Biochemist: The target is a glycoside hydrolase family protein from Gammaproteobacteria: MARLNEVQAGGANVLRFLDLIAFSEGTSPVAGSDDGYNVLYGRGLFTGYQDHPRRKLTFPINGKPVTSTAAGRYQLLERYWDAYRVSLRLQGGFTPENQDRVALQQVRECRALDDIKAGRIQQAIAKCSNIWASFPGNAYGQNPHQLEKLLAQWRKLGGVLA

The starting nanobody, numbered sequentially like the target: QVQLQESGGGLEQAGDSLRLSCAASGLTFELYSFGWFRQAPGKEREFVAYIEDIGGSTYYTNSVKGRFTISRDNAKNTVYLQMNSLKPEDTAVYYCARSRGRHYHDTSNEGYYWGQGTQVTVSS

Predicted starting complex, target first:
Amino acid sequence: MARLNEVQAGGANVLRFLDLIAFSEGTSPVAGSDDGYNVLYGRGLFTGYQDHPRRKLTFPINGKPVTSTAAGRYQLLERYWDAYRVSLRLQGGFTPENQDRVALQQVRECRALDDIKAGRIQQAIAKCSNIWASFPGNAYGQNPHQLEKLLAQWRKLGGVLA
Amino acid sequence: QVQLQESGGGLEQAGDSLRLSCAASGLTFELYSFGWFRQAPGKEREFVAYIEDIGGSTYYTNSVKGRFTISRDNAKNTVYLQMNSLKPEDTAVYYCARSRGRHYHDTSNEGYYWGQGTQVTVSS
């Protein structure tokens, strides 16, 4: 569950969409994790929220090595944490609440926030696919089974569809 | 709200110079690539110039190379288009454009979010 309250997030649908991102990125399901907030790239765990863990990790994707600094519930890159911490004037470290605040701002920058509040979740997923690669976009030939899984999860989270 | 606001358009003579500005708000400016597109009357919107977020590499359509310069000031959240040696064919509405996400080498209209535009008119 996202750690912001409904007032901080701007509504219940917004909180549930953050939970959908965590499901799609495969972080909240990681056993032994702090609801995905302490998950590294490649699904290992880190300890402490004083800062982004800043670990460069390499794993094969389709047989090719891919290096990333992604970390936390929403798999935020180190460079993105450094920029958002300043632009949002965040206090404290890479805490669960600050991870939520950055993800919320990324959703806003995708111009998906109104879609989420209105329950247009397929549109919100497509807009946010530019940030979270696990989300399918609007292109023909997208994996329709992945979209169906995300919409089913949205209903399980109690998300309202338009 | 995420906004792009262009300014600096106007009426110029051929051979003159003009500088367009685009103020961006509601976003983390340094993480985005930016560009300028233009739309002449009766034509489709076309790519003019593009500046990357990392490294600041620039790209230009052939008709403006050597005459136009795109730049960015991350401290002011502003993108500029310096337009020198203006020609009547440069007459258009100029749009500031922000990349949608991490894909910032897209010259198509579909890779961007747009400002309102500013009119540039060049008389012969």

Structural biologist: All structures and binding effects here are model predictions, and experiments might show something different.

Biochemist: The first round makes D106P+Y113M in the nanobody's CDR3. What happens?

Structural biologist: The pair is computed to be strongly favorable and becomes the baseline. The starting design has no reliable placement; now M113 rests against the target's C110 and R111. Methionine's flexibility may suit that spot. P106 makes no lasting contact, though proline could stiffen the loop, so either might be responsible.

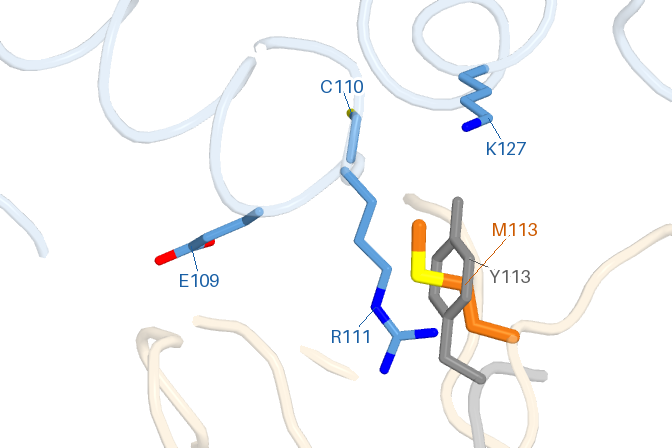
Y113M near target C110 and R111, with the old side chain gray, the new one orange and target residues blue. Throughout, dashed lines are the polar contacts of just the one model drawn; the text follows the consensus of the predictions, so the two can differ.

Biochemist: What about G26N+L31F in CDR1, with G101L in CDR3?

Structural biologist: That is computed to be strongly unfavorable, leaving no dependable pose. The baseline's L31 nestles against target R79, Y80, A83 and Y84, while G26 grazes Q105 and E109, and G101 grazes N130 and I131. Every replacement adds bulk, so crowding is plausible.

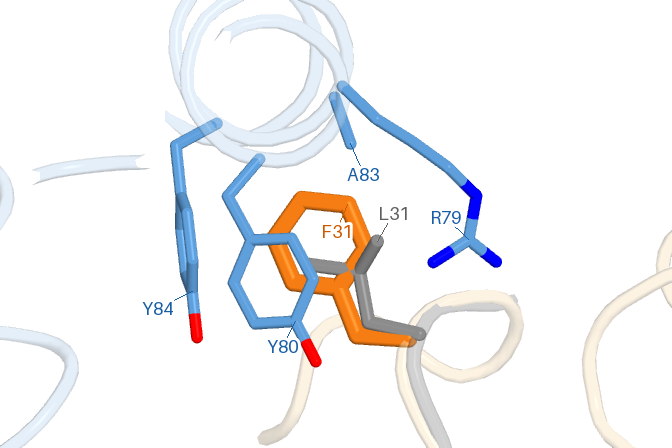
L31F overlaid on the baseline pose, beside target R79, Y80, A83 and Y84.

Biochemist: And R102S+Y104N, both in CDR3?

Structural biologist: They are computed to be unfavorable. R102 lies against target L77 and forms a backbone hydrogen bond with N130, which Y104 brushes. Neither smaller replacement keeps a contact, and the nanobody's H103 loses hold of N130 and A133, suggesting the loop loosens.

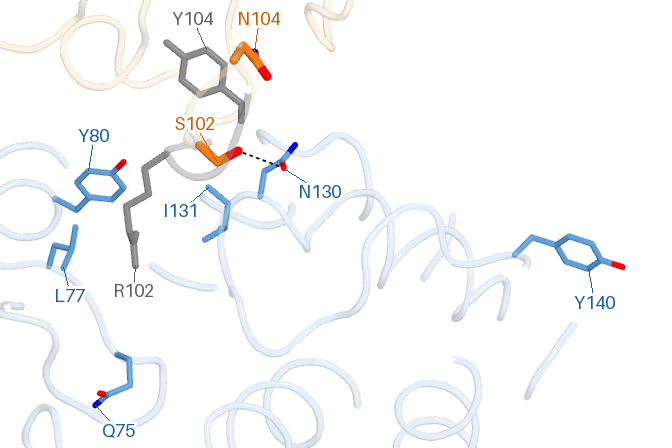
R102S+Y104N near target L77 and N130.

Biochemist: How does I54D+Y104L fare?

Structural biologist: The computed effect is very unfavorable. In CDR2, I54 leans on target R79, but the short aspartate makes no stable contact despite its complementary charge. L104 loses the touch on N130, and H103 again lets go. Both variants lacking Y104 share that loss, so the tyrosine may support the loop.

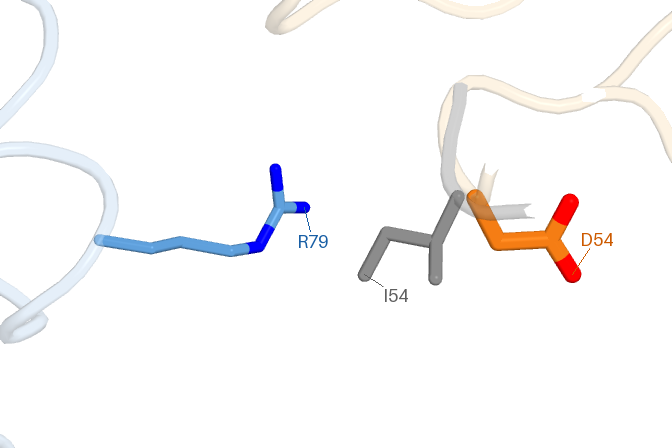
I54D beside target R79.

Biochemist: What does L31V+I54E+R100K do?

Structural biologist: It is computed to be favorable, giving a new baseline. E54 keeps the packing on target R79 and adds a salt bridge; one carbon longer than aspartate, glutamate plausibly reaches better. V31 retains Y80 and Y84 but releases R79 and A83, and CDR3's K100 touches N130 as arginine does. The bridge is an appealing explanation, but isn't tested alone.

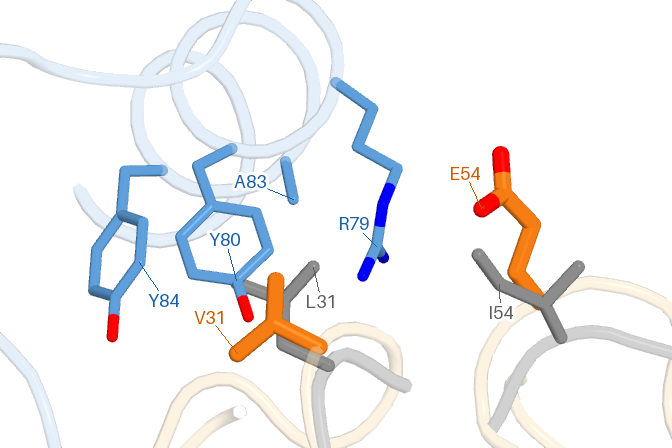
L31V+I54E with target R79, Y80, A83 and Y84.

Biochemist: And E30I+H105S?

Structural biologist: This is computed to be roughly neutral, so the baseline stays. In CDR1, isoleucine meets target A83 just as glutamate does, suggesting charge matters little there. Neither residue at CDR3 position 105 holds the target, and M113 slips off C110 without evident cost.

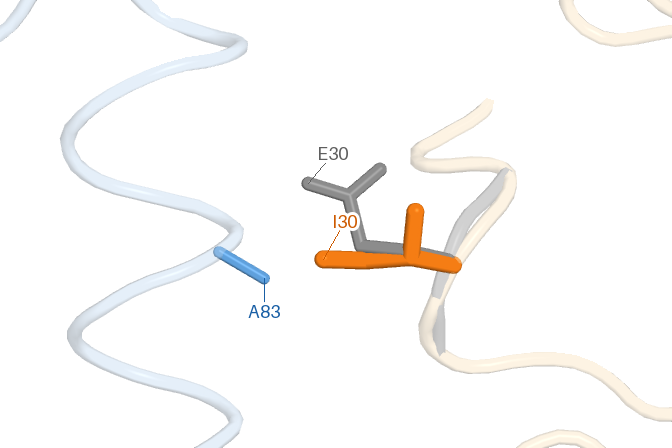
E30I beside target A83.

Biochemist: What comes of G26F+E30Q+H103T?

Structural biologist: With these, computed to be highly unfavorable, the nanobody has no credible placement. Since position 30 accepts isoleucine, I suspect the others more. Phenylalanine may not fit where G26 skims target Q105 and E109, and threonine replaces a histidine that lightly touches N130 and A133.

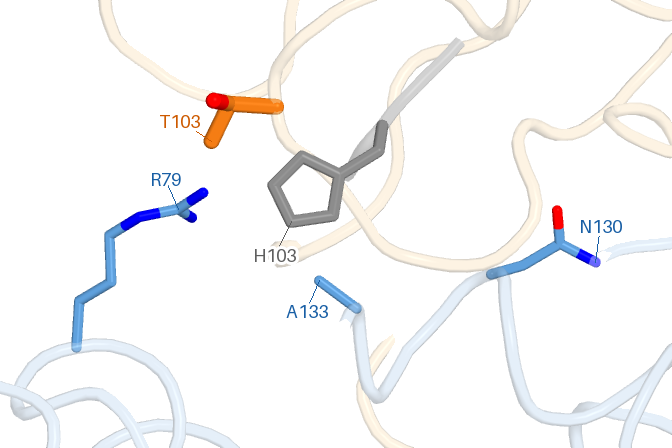
H103T overlaid on the baseline pose, with target N130 and A133.

Biochemist: How about Y32F+R98S+G101D?

Structural biologist: The set is computed to be markedly unfavorable. CDR1's F32 still touches target E109 but lacks the hydroxyl that hydrogen-bonds to it. CDR3's S98 loses arginine's bond to the E109 backbone. D101 gains packing on N130, K100 moves to Y80 and I131, and H103 bonds to Y140, apparently without compensating.

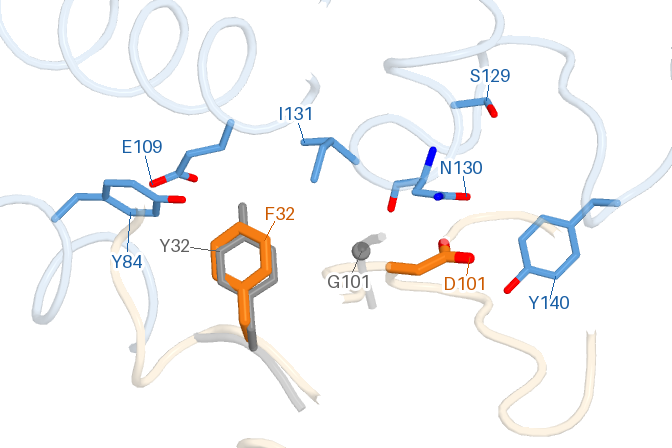
Y32F+G101D near target E109, N130 and I131.

Biochemist: And E30K+D53L+R98I?

Structural biologist: Computed to be strongly unfavorable, it yields no trustworthy pose. Leucine cannot form the salt bridge that CDR2's D53 makes with target R79, nor can isoleucine's side chain replace R98's bond to E109. K30, where glutamate contacts A83, also brings positive charge toward the R79 helix.

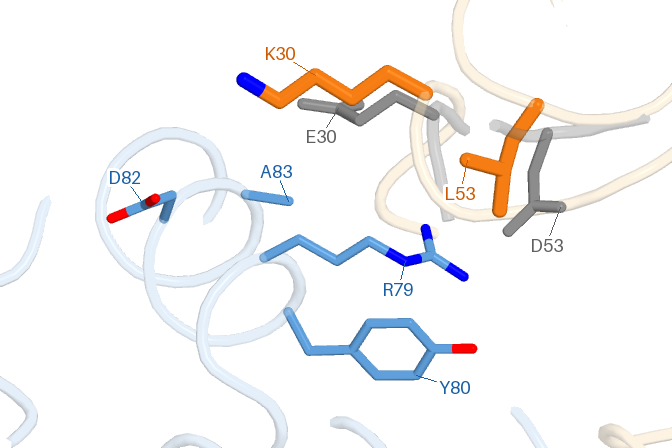
D53L+E30K overlaid on the baseline pose, near target R79 and A83.

Biochemist: What happens with L27H+V31W+K100Y?

Structural biologist: These are computed to be very unfavorable, and the placement becomes uncertain. In the baseline, CDR1's L27 packs against target E109, V31 against Y80 and Y84, and K100 against N130. Rings may fit poorly here; both variants with an aromatic at 31 lose their pose, although each carries other replacements.

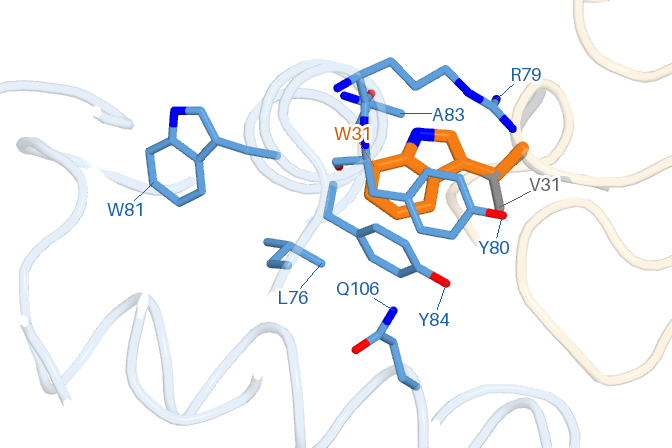
V31W overlaid on the baseline pose, beside target Y80 and Y84.

Biochemist: What of V31L+H103G?

Structural biologist: The pair is computed to be sharply unfavorable. L31 keeps target Y80 and Y84 and regains A83, while G103 loses histidine's faint contacts with N130 and A133. Those changes hardly explain the drop. Leucine serves in an earlier baseline, so glycine loosening CDR3 is my guess.

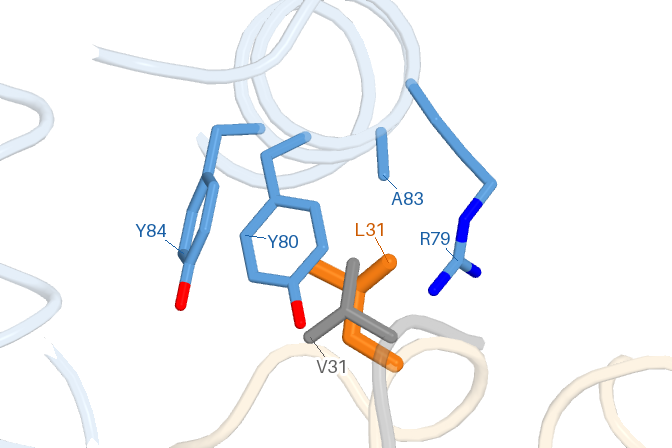
V31L with target Y80, A83 and Y84.

Biochemist: And Y32K+K100I?

Structural biologist: The result is computed to be strongly unfavorable. K32 trades tyrosine's packing and hydrogen bond for a salt bridge with target E109, and I100 leaves N130 for Q106, E109, C110 and I131. The nanobody shifts: new contacts form, but L27 and framework V2 lose E109, and V2 loses its bond to R111. That displacement may outweigh the gains.

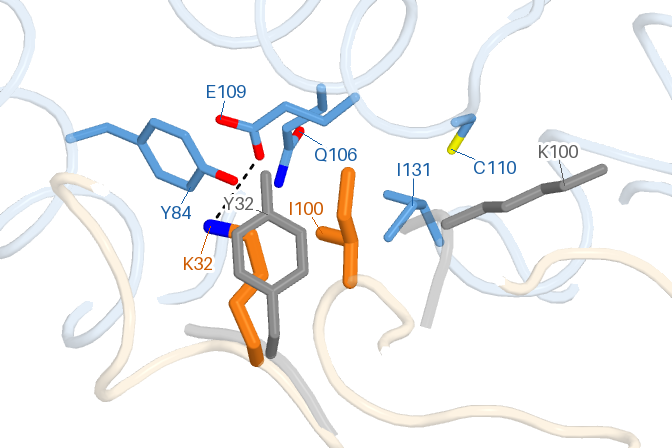
K100I+Y32K near target Q106, E109, C110 and I131, with the old binder overlaid on the new pose.

Biochemist: Where does Y32W+E54Q land?

Structural biologist: It is computed to be heavily unfavorable. W32 preserves the hydrogen bond and packing with target E109 and adds I131, while M113 leaves C110. Q54 still touches R79, but a hydrogen bond replaces the salt bridge. Lost charge pairing or tryptophan's bulk could be responsible.

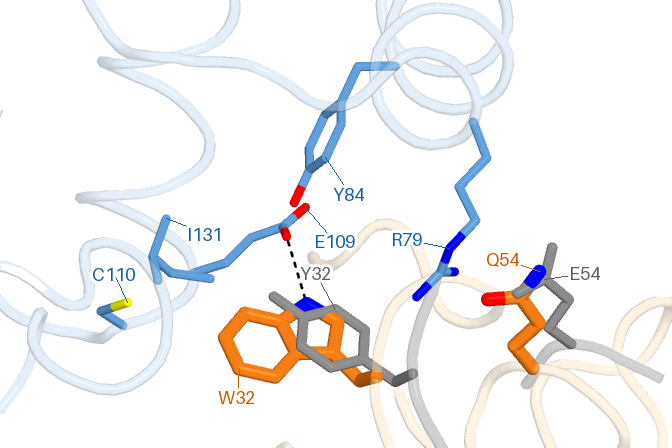
Y32W+E54Q with target R79, E109 and I131.

Biochemist: How about G111Y+Y112D in CDR3?

Structural biologist: This pair is computed to be favorable and becomes the baseline. Neither original residue holds the target, nor does the new Y111. D112, a compact acceptor, hydrogen-bonds to target N130, and bonds through its backbone to target R111. V2 swaps its bond to R111 for packing on R108 and R111, Y32 gains a bond to Y84, and M113 releases C110. D112 looks the likelier contributor.

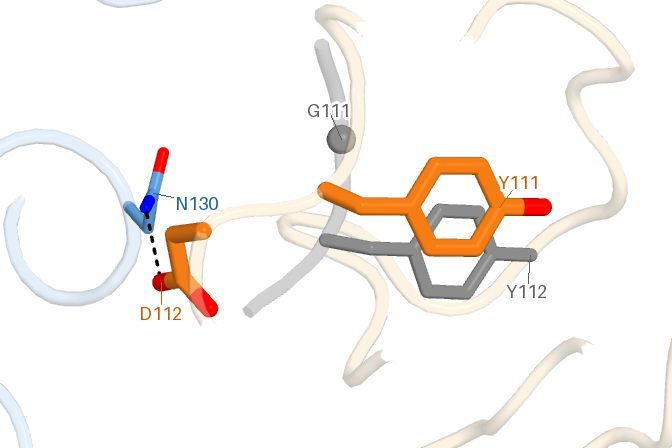
Y112D+G111Y near target N130.

Biochemist: And Y32R+D53Y+M113W?

Structural biologist: They are computed to be strongly unfavorable, with no convincing pose. The replacements remove Y32's bonds to target Y84 and E109 and D53's bridge to R79, and put a bulky ring where methionine meets R111. Any could account for it.

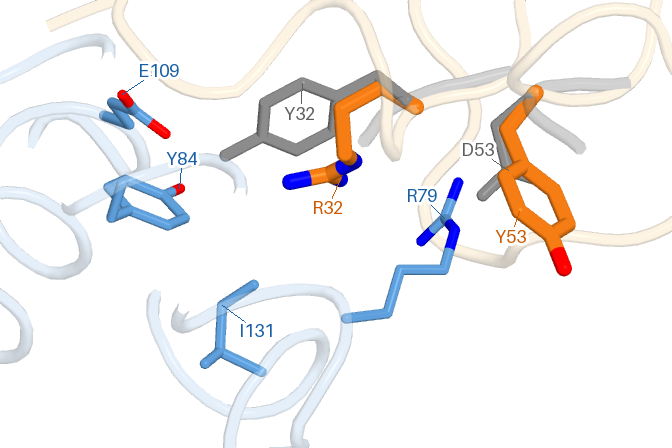
Y32R+D53Y overlaid on the baseline pose, with target R79, Y84 and E109.

Biochemist: Which design is best overall?

Structural biologist: The one carrying L31V+I54E+R100K+D106P+G111Y+Y112D+Y113M. It is computed to be far more favorable than the start, with a confidently predicted interface: QVQLQESGGGLEQAGDSLRLSCAASGLTFEVYSFGWFRQAPGKEREFVAYIEDEGGSTYYTNSVKGRFTISRDNAKNTVYLQMNSLKPEDTAVYYCARSKGRHYHPTSNEYDMWGQGTQVTVSS

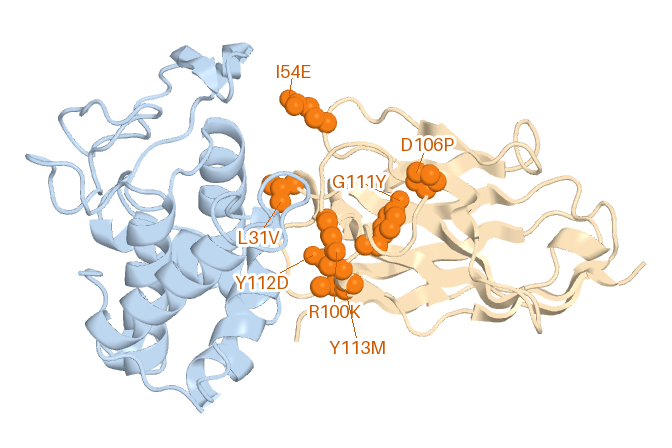
The final complex, with the target pale blue, the binder pale orange and side chains differing from the start as orange spheres.

Biochemist: What does this target want from a binder?

Structural biologist: The predictions favor acidic residues facing target R79, namely the nanobody's D53 and the longer E54, though its R102 leaves a like charge nearby. They favor a modest aliphatic residue at 31 against target Y80 and Y84. Target E109 is a hub: L27 packs on it, T28 and Y32 hydrogen-bond to it, and R98 bonds to its backbone. Target N130 and R111 suit aspartate at 112, with K100 against the former and M113 and V2 against the latter.

Positions 30 and 105 appear tolerant. With the caution that replacements come in groups, the predictions argue against enlarging G26 or G101, aromatics at 31, losing the acids at 53 and 54, and replacing Y32, R98, H103 or Y104.